# An antibody Fv against ribonuclease P protein, change by change

The surface covered by our binder ran from the target's exposed strands, across neighbouring loops, and onto a helix, mixing hydrophobic side chains with lysines and other polar residues. The target was the ribonuclease P protein component of Thermoanaerobacter pseudethanolicus. Every structure and outcome we will discuss was computed, not measured.

Target sequence: MRRKIVKIKKSYEFKKVYSNGKSVANQFVVMYYMENNLGFNRVGYSVSKKIGKSVVRNRVRRLLHESFRLLDIEIKTGFDIIFVARGKIVEADFHTLKNSMRKLIMKTPLYAGNEK

Starting antibody Fv: VH: EVQLVESGGGLVQPGGSLRLSCAASGFTFSSSDMNWVRQAPGKGLEWVGEIIKWRKYVTTHYAESVKGRFTISRDDSKNSLYLQMNSLKTEDTAVYYCARGGGGAGGSGEDIFGMDPWGQGTTVTVSS VL: DIVMTQTPLSLSVTPGQPASISCKSSQSQDDGGDGIIYNWVLQKPGQSPQRLIYETSNRSSGVPDRFSGSGSGTDFTLKISRVEAEDVGVYYCMQEDIPYTFGQGTKLEIK

The two are predicted to dock like this:
Amino acid sequence: MRRKIVKIKKSYEFKKVYSNGKSVANQFVVMYYMENNLGFNRVGYSVSKKIGKSVVRNRVRRLLHESFRLLDIEIKTGFDIIFVARGKIVEADFHTLKNSMRKLIMKTPLYAGNEK
Amino acid sequence: EVQLVESGGGLVQPGGSLRLSCAASGFTFSSSDMNWVRQAPGKGLEWVGEIIKWRKYVTTHYAESVKGRFTISRDDSKNSLYLQMNSLKTEDTAVYYCARGGGGAGGSGEDIFGMDPWGQGTTVTVSS
Amino acid sequence: DIVMTQTPLSLSVTPGQPASISCKSSQSQDDGGDGIIYNWVLQKPGQSPQRLIYETSNRSSGVPDRFSGSGSGTDFTLKISRVEAEDVGVYYCMQEDIPYTFGQGTKLEIK
């Protein structure tokens, strides 16, 4: 199933989620999530200069986006979700990051597979 | 001081039911994920399950050995965690601990890896 | 389920000497890890478990710096640079992928 992606772009929207949402983490990412009242999900990616130079950061953003877009699990709608890259993410390939992202989401109430 | 105190342990026959409680203090219980872990006599630690809650959204996970028989719940207004144990078996005999955290969730910058703190434990004995 | 295998299962150490405990995860190294978090737990005699090391190498508050954790992939090590009498107990490694699992435990005793 293909996932429609609406991106969070504005810094105040990131700040709102960091301040009011809940987080969960593994060694590659911290995931923040919060209800948004929009009826669909929005996704943000935060890759700081500590991760590397521009080429590395752009690769990491692409990996995060593709990993999330191609997830094979159902996610509840109506959430803002932000993935914050951690330093070890530079060691991950697409397969590893996607698998780790799936497991992270399945720990949380975002996973729709436990709701019925 | 951060504290977790379990209660409700006792002797019960196989097939019986028991409800454990865990009273929390010294931290923001409503923003914390919670776990149950057990230890059979002379054995190692075994994870029983967790409850993850954010506002109205609740998710629970269980070890396969207890799935369908045990139910974790919480009452944030009472700072309390519960374990409802049904269809008890002799292999459920253990000390039961509650513990805060695990899974990396925290919301306010708290470090929640590795379950910290643990309660003192309450003993459940399932015996004819 | 991920199996956590500890070695040794029992360790007898002269006070002041170092100790080392190994833990291996059944998670495949070819997966690069799924970002799984690994921790160490100590249960002293007659006490409940306590967090010792979280996320491979971070000491919990109040844990002396003679304790150190390290590891990568699926292989993890807890080291005590100089064992003291209060270090007696059972050490468990654990992982935080559902279902969470613990190693068998390593009993540390003083000679």

Numbering is sequential along each chain, not by an antibody scheme. Binder residues are marked heavy or light, and all others are the target's.

In the starting model, heavy Trp54 and heavy Tyr57 lay against the strands around Glu35 and Phe79. The light chain reached Gln27, Arg86 and the helix bearing Lys103 and Lys107. Each trial began from the best design so far and was compared with it.

## 1. Heavy A105V

The predicted outcome of heavy A105V for target engagement was essentially no change. In CDR-H3, alanine had grazed Ser23, whereas the larger valine rested against Asn20. Contacts elsewhere shifted without a net benefit, and the starting design stayed.

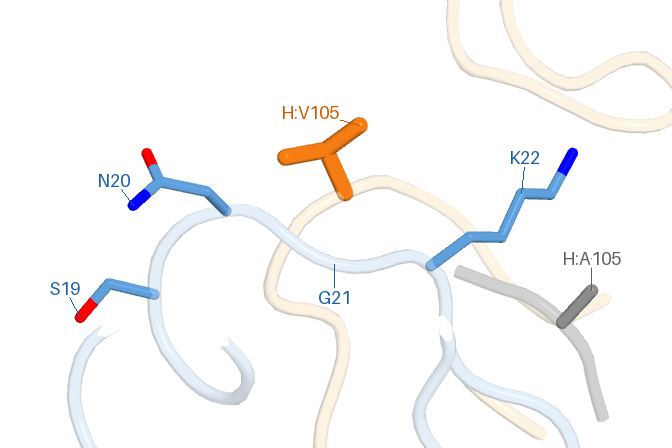
Heavy A105V near target Asn20 and Lys22, with the old binder overlaid on the new pose, the old side chain gray, the new one orange and target residues blue. Only one of the repeated predictions is pictured each time, with dashes for its possible hydrogen bonds; the text follows the consensus of the predictions, so the two can differ.

## 2. Heavy I52V, W54E, K56H; light G35T

Applied to this binder, heavy I52V, W54E and K56H with light G35T were predicted to be highly detrimental to binding. No reliable pose emerged. Swapping the broad ring of heavy Trp54 for an acid beside Glu35 was a plausible cause, though contacts with Lys107, Pro109 and Gln27 were also at stake.

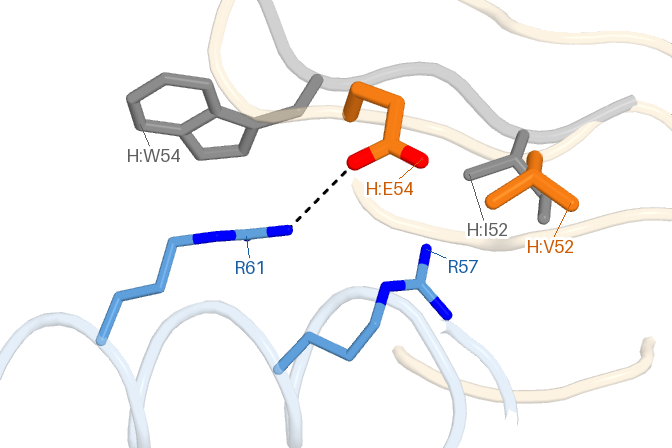
Heavy W54E and I52V with target Arg57 and Arg61, the old binder overlaid on the new pose.

## 3. Heavy G107S

The binding outlook for heavy G107S was likely very negative. This CDR-H3 glycine had only brushed Tyr18 and Gly21, yet with serine the binder could not be placed confidently. Perhaps the loop needed a backbone shape that glycine adopts more easily.

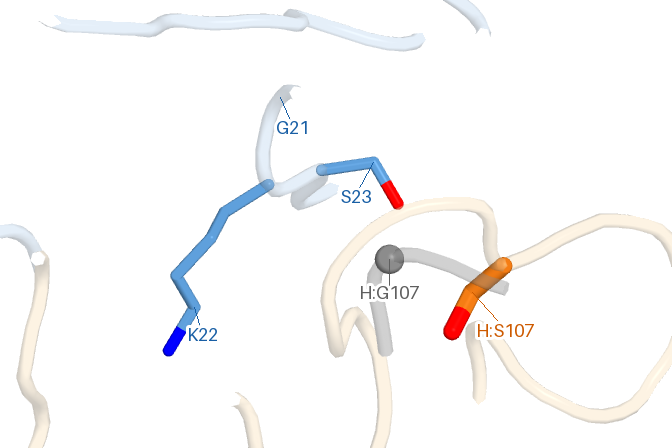
Heavy G107S with target Gly21, Lys22 and Ser23.

## 4. Heavy D111Y; light D30V, P99Y, Y100D

Binding-wise, the variant with heavy D111Y and light D30V, P99Y and Y100D was predicted to be severely impaired. Its pose was uncertain. None of these residues, in CDR-H3, L1 and L3, had touched the target consistently, so the contacts offered no explanation.

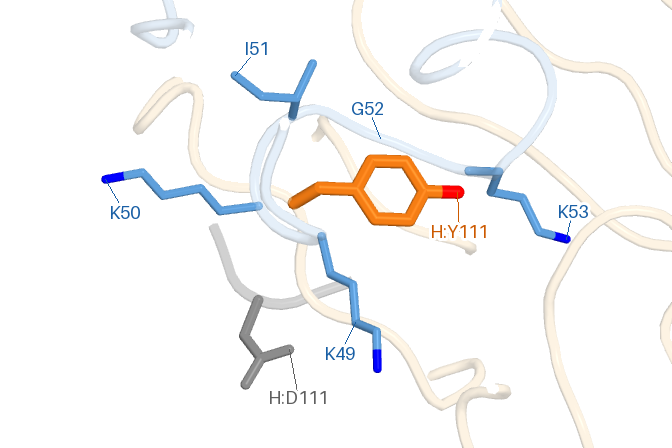
Heavy D111Y with target Lys49 through Lys53, the old binder overlaid on the new pose.

## 5. Heavy D111Y; light Y100N

The computed outcome of heavy D111Y with light Y100N was a large loss of engagement. Again no dependable pose formed. Both this trial and the previous one put tyrosine at heavy 111 and removed it from light 100, and either move might have disturbed the loops.

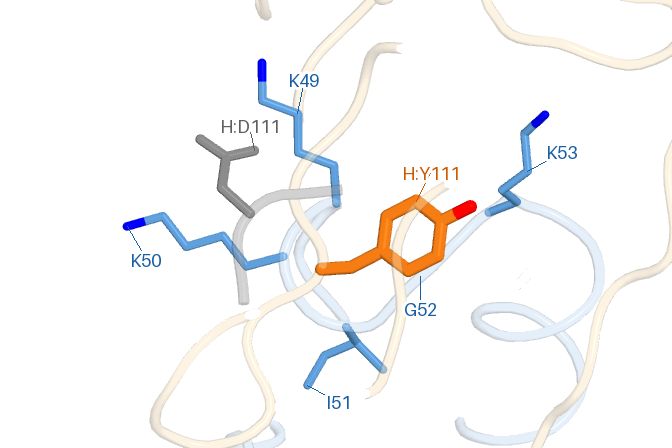
Heavy D111Y in overlay, with target Lys49 through Lys53.

## 6. Heavy G103S, D111V

Applied together, heavy G103S and D111V were predicted to benefit binding. Neither CDR-H3 position had held a steady contact before. Now the serine made a backbone-to-backbone hydrogen bond with Ala25 and also bonded to Lys107, while the valine skimmed Ser23 and Ala25. The pair may have anchored the loop along the strand, and both were carried forward.

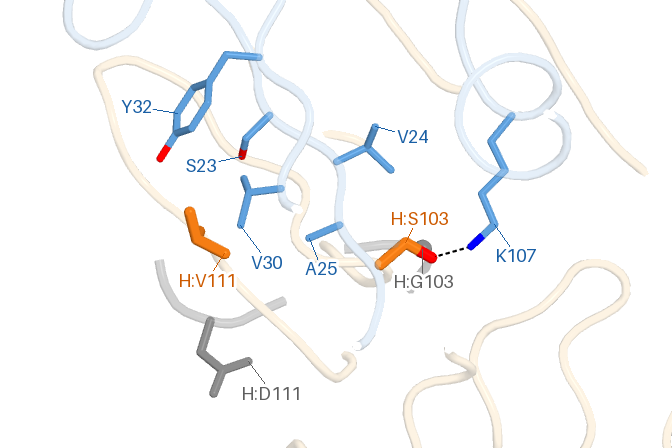
Heavy G103S and D111V with target Ser23, Ala25 and Lys107.

## 7. Heavy D33N, R55K, A105V; light D30G

The predicted binding outlook for heavy D33N, R55K and A105V with light D30G was strongly positive. In CDR-H1, heavy 33 traded its salt bridge with Lys22 for a hydrogen bond. Heavy Val105 just reached Tyr32, while heavy Lys55 and light Gly30 made no lasting contact. Elsewhere, heavy Val111 and heavy Phe113 settled against Arg86. All four changes were kept, though this trial alone could not divide the credit.

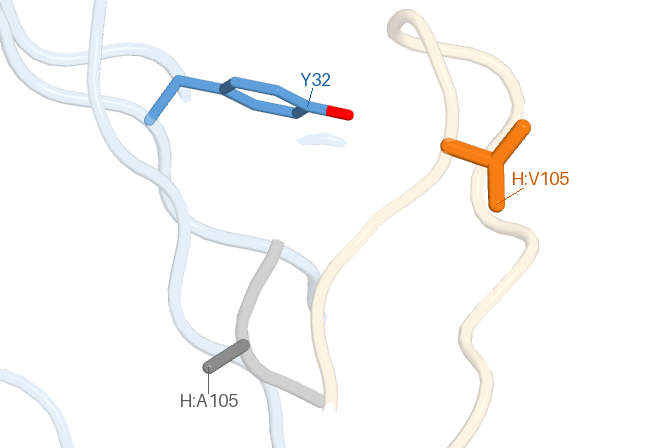
Heavy A105V in overlay, with target Tyr32.

## 8. Heavy N33D

Binding-wise, the heavy N33D variant was modelled as impaired. The salt bridge to Lys22 returned, but the backbone of heavy Ser31 lost its hydrogen bond to that lysine, and heavy Val111 left Arg86. Neutral asparagine apparently fitted better, perhaps because a charged group costs more to strip of water.

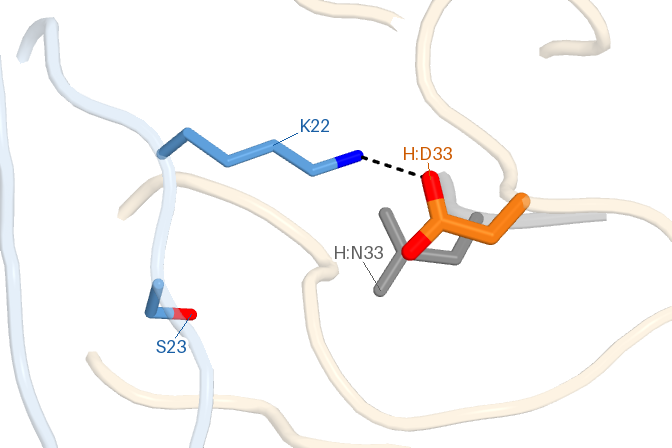
Heavy N33D with target Lys22 and Ser23.

## 9. Heavy V105A

The predicted outcome of heavy V105A for engagement was a loss. Alanine gained backbone hydrogen bonds with Ser23, but heavy Trp54 came away from Met34 and Glu35, and heavy Val111 from Arg86. Valine had been neutral in trial 1, so its value seemed to depend on the changes made since.

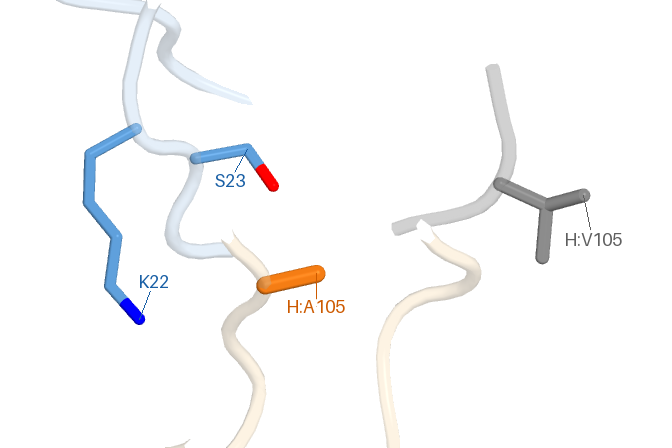
Heavy V105A in overlay, with target Lys22 and Ser23.

## 10. Light S60A

Applied to this binder, light S60A was predicted to be neutral for binding. Neither serine nor alanine at this CDR-L2 position engaged the target steadily, so the hydroxyl probably mattered little. The change was not kept.

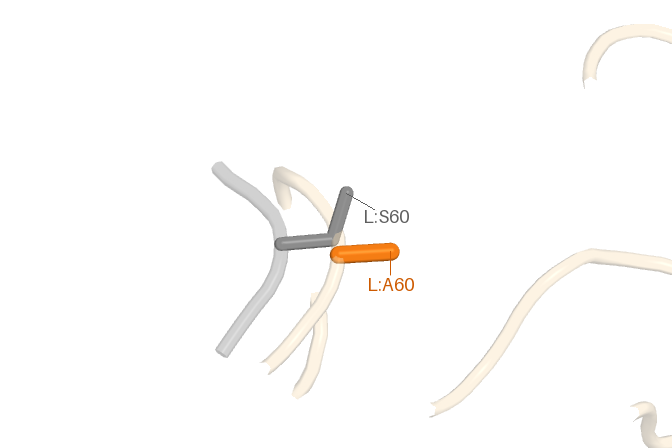
Light S60A, with no target residue close enough to draw.

## 11. Light P99Y

The binding outlook for light P99Y was computed to be positive. Neither residue at this CDR-L3 position held on to the target. Elsewhere, however, heavy Glu50 gained a salt bridge with Lys107, heavy Ser103 bonded to the Ala25 backbone, and the light Gly32 backbone bonded to Lys103. Replacing proline may have let the loops settle differently. The change was carried forward, although it had belonged to a losing combination in trial 4.

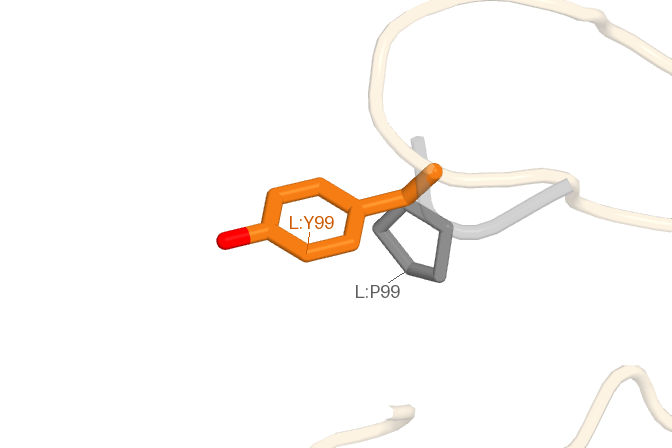
Light P99Y, with no target residue within drawing range.

## 12. Heavy V105I; light G30N, D34H, E55Q

Binding-wise, heavy V105I with light G30N, D34H and E55Q gave a variant predicted to be badly impaired. No convincing pose remained. Heavy Val105 had by now nestled against Ser23 and Val30, light Asp34 had bonded to Asn99 and Lys103, and light Glu55 had paired with Arg86. Removing acids facing basic residues may have hurt, but no change was isolated.

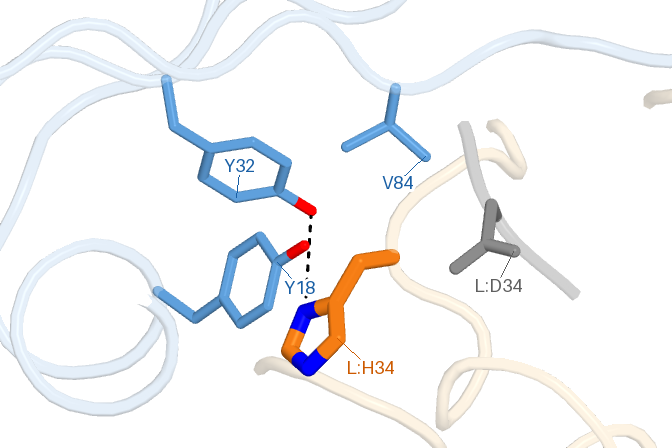
Light D34H in overlay, with target Tyr18, Tyr32 and Val84.

## 13. Heavy N33D

The expected outcome of heavy N33D, now in the presence of light Tyr99, was a large loss of engagement. Aspartate again paired with Lys22 as heavy Ser31 let go, and the bridge from heavy Glu50 to Lys107 also vanished. An attractive charge pair seemingly did not repay the disruption around it.

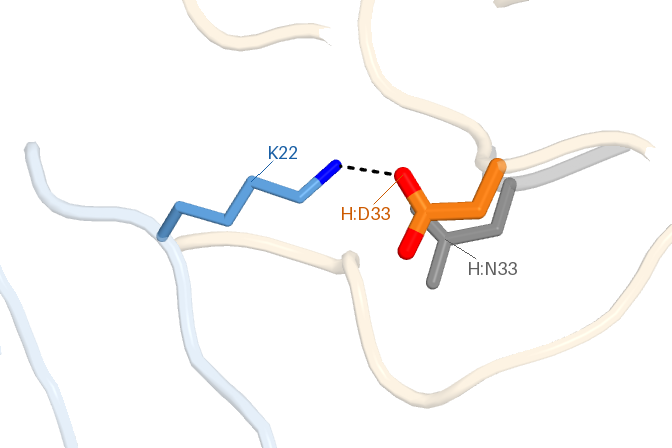
Heavy N33D with target Lys22.

## 14. Light E55I

On its own, light E55I was predicted to be very detrimental to binding. The CDR-L2 glutamate had formed a salt bridge with Arg86, which isoleucine cannot do, and the pose became unreliable. Unlike the pair at heavy 33, this charge pair appeared important.

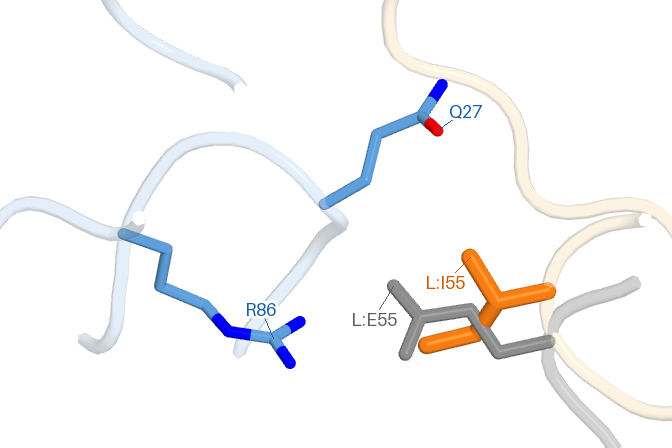
Light E55I with target Gln27 and Arg86.

## 15. Heavy W54E; light D34Y

The modelled binding outlook for heavy W54E with light D34Y was negative. In CDR-H2, glutamate still lay against Lys22 and Tyr33 but lost Gly21, Met34 and Phe79. It bonded to the Glu35 backbone while bringing like charges together. In CDR-L1, tyrosine reached His95 but gave up hydrogen bonds to Asn99 and Lys103. Either exchange could have caused the decline.

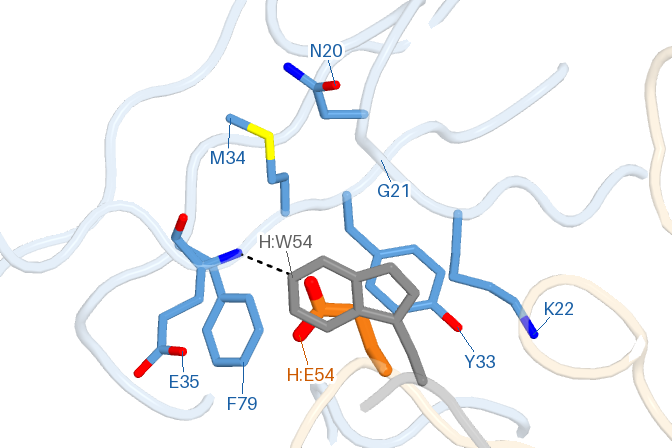
Heavy W54E with target Lys22, Tyr33, Met34, Glu35 and Phe79.

## 16. Heavy V105A, F113Y

Binding-wise, the variant with heavy V105A and F113Y was predicted to be greatly impaired. Alanine lost Val30 and scarcely reached Ser23. Also in CDR-H3, phenylalanine had leaned on Ala25, Asn26 and Arg86, whereas tyrosine offered only a hydrogen bond to Arg86. That polar contact probably could not replace the packing lost at both positions.

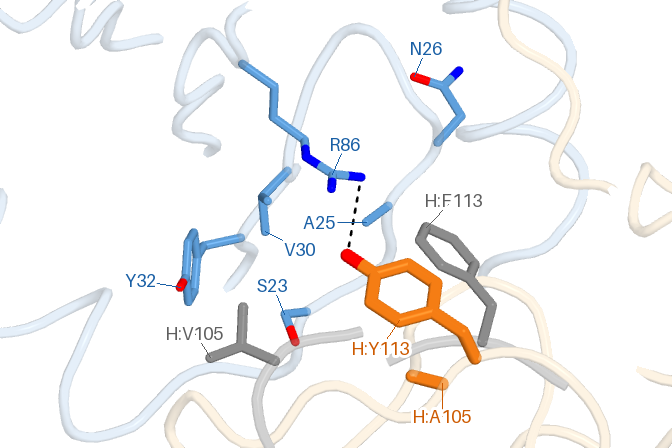
Heavy F113Y and V105A with target Ser23, Ala25, Val30 and Arg86.

## 17. Heavy N33D, V105A

The computed outcome of heavy N33D with V105A was a large loss of engagement. Aspartate regained its bridge to Lys22, but alanine made no stable contact and the whole pose shifted. This agreed with the losses predicted for each reversal alone.

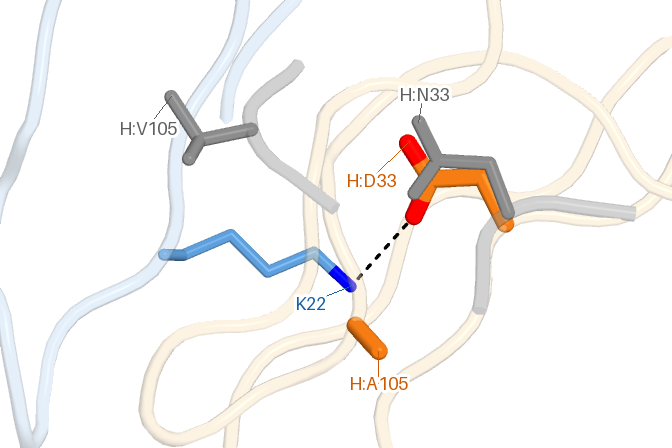
Heavy V105A and N33D in overlay, with target Lys22.

## 18. Heavy I52V, S103G, V111I; light Q29E

Applied together, heavy I52V, S103G and V111I with light Q29E were predicted to be detrimental to binding. Heavy 52 moved from Lys107 to Pro109, heavy Gly103 bonded to Ala25 through its backbone, heavy Ile111 added Val30, and light 29 lost its faint contacts. Heavy Glu50 and heavy His61 also lost bonds to Lys107, so a looser hold on that lysine was a possible cause.

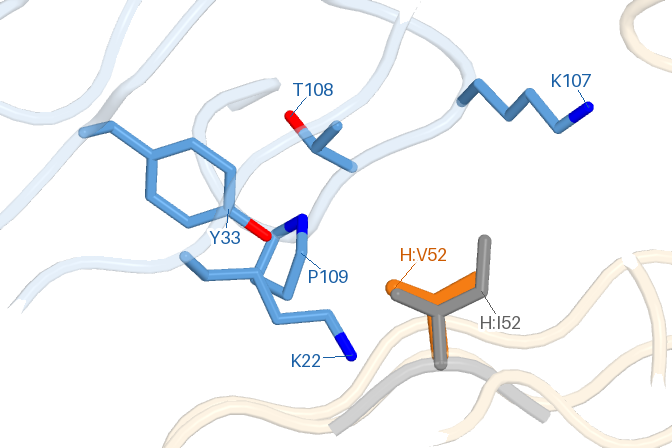
Heavy I52V with target Lys107, Thr108 and Pro109.

## 19. Heavy W54K, Y57W, S103I; light D34Q

The predicted binding outlook for heavy W54K, Y57W and S103I with light D34Q was strongly negative. The binder found no trustworthy placement. The original residues had supplied aromatic packing around Phe79 and hydrogen bonds to Glu35, Ala25 and Asn99, so too much was altered to blame any one change.

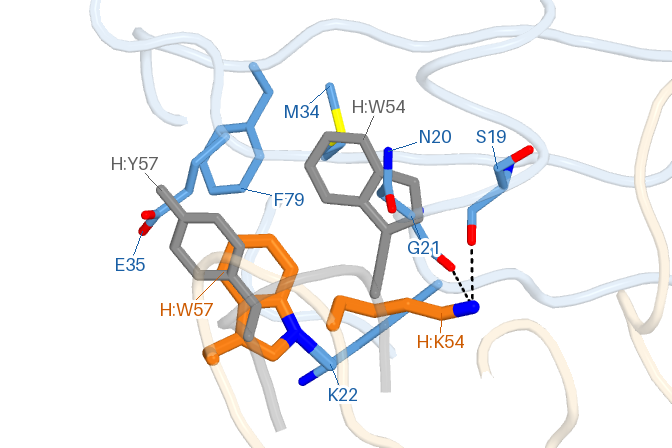
Heavy W54K and Y57W in overlay, with target Lys22, Met34, Glu35 and Phe79.

## What this target wants from a binder

The best design overall came from trial 11. It had a confidently modelled interface and was predicted to bind far better than the start. It carried heavy D33N, R55K, G103S, A105V and D111V, with light D30G and P99Y.

Final sequence: VH: EVQLVESGGGLVQPGGSLRLSCAASGFTFSSSNMNWVRQAPGKGLEWVGEIIKWKKYVTTHYAESVKGRFTISRDDSKNSLYLQMNSLKTEDTAVYYCARGGSGVGGSGEVIFGMDPWGQGTTVTVSS VL: DIVMTQTPLSLSVTPGQPASISCKSSQSQGDGGDGIIYNWVLQKPGQSPQRLIYETSNRSSGVPDRFSGSGSGTDFTLKISRVEAEDVGVYYCMQEDIYYTFGQGTKLEIK

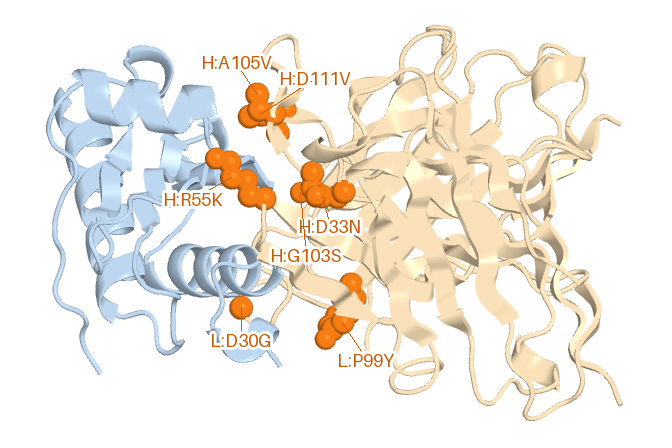
The whole final complex, with the target pale blue, the binder pale orange and side chains that differ from the start as orange spheres.

So what should we take home? The clearest lessons came from single changes. The predictions favored neutral asparagine at heavy 33 facing Lys22, but an acid at light 55 facing Arg86. In the improved designs they also favored valine at heavy 105, beside Ser23 and Val30, and tyrosine at light 99, which seemed to act indirectly.

The remaining preferences rested on contacts and combined changes, and were less certain. The favored interface placed aromatic rings at heavy 54 and 57 around Glu35 and Phe79, serine at heavy 103 against the Ala25 backbone, and hydrophobic side chains at heavy 111 and 113 against Arg86. Acids lined the helix, with light Asp34 at Asn99, light Asp97 at Lys103 and heavy Glu50 at Lys107.

The predictions argued against serine in place of heavy Gly107 and, more tentatively, against a charge at heavy 54, tyrosine at heavy 111 or 113, and replacing light Tyr100, which ended up bonded to Lys107. Above all, they favored judging each charge pair in its surroundings, rather than giving every target lysine an acidic partner.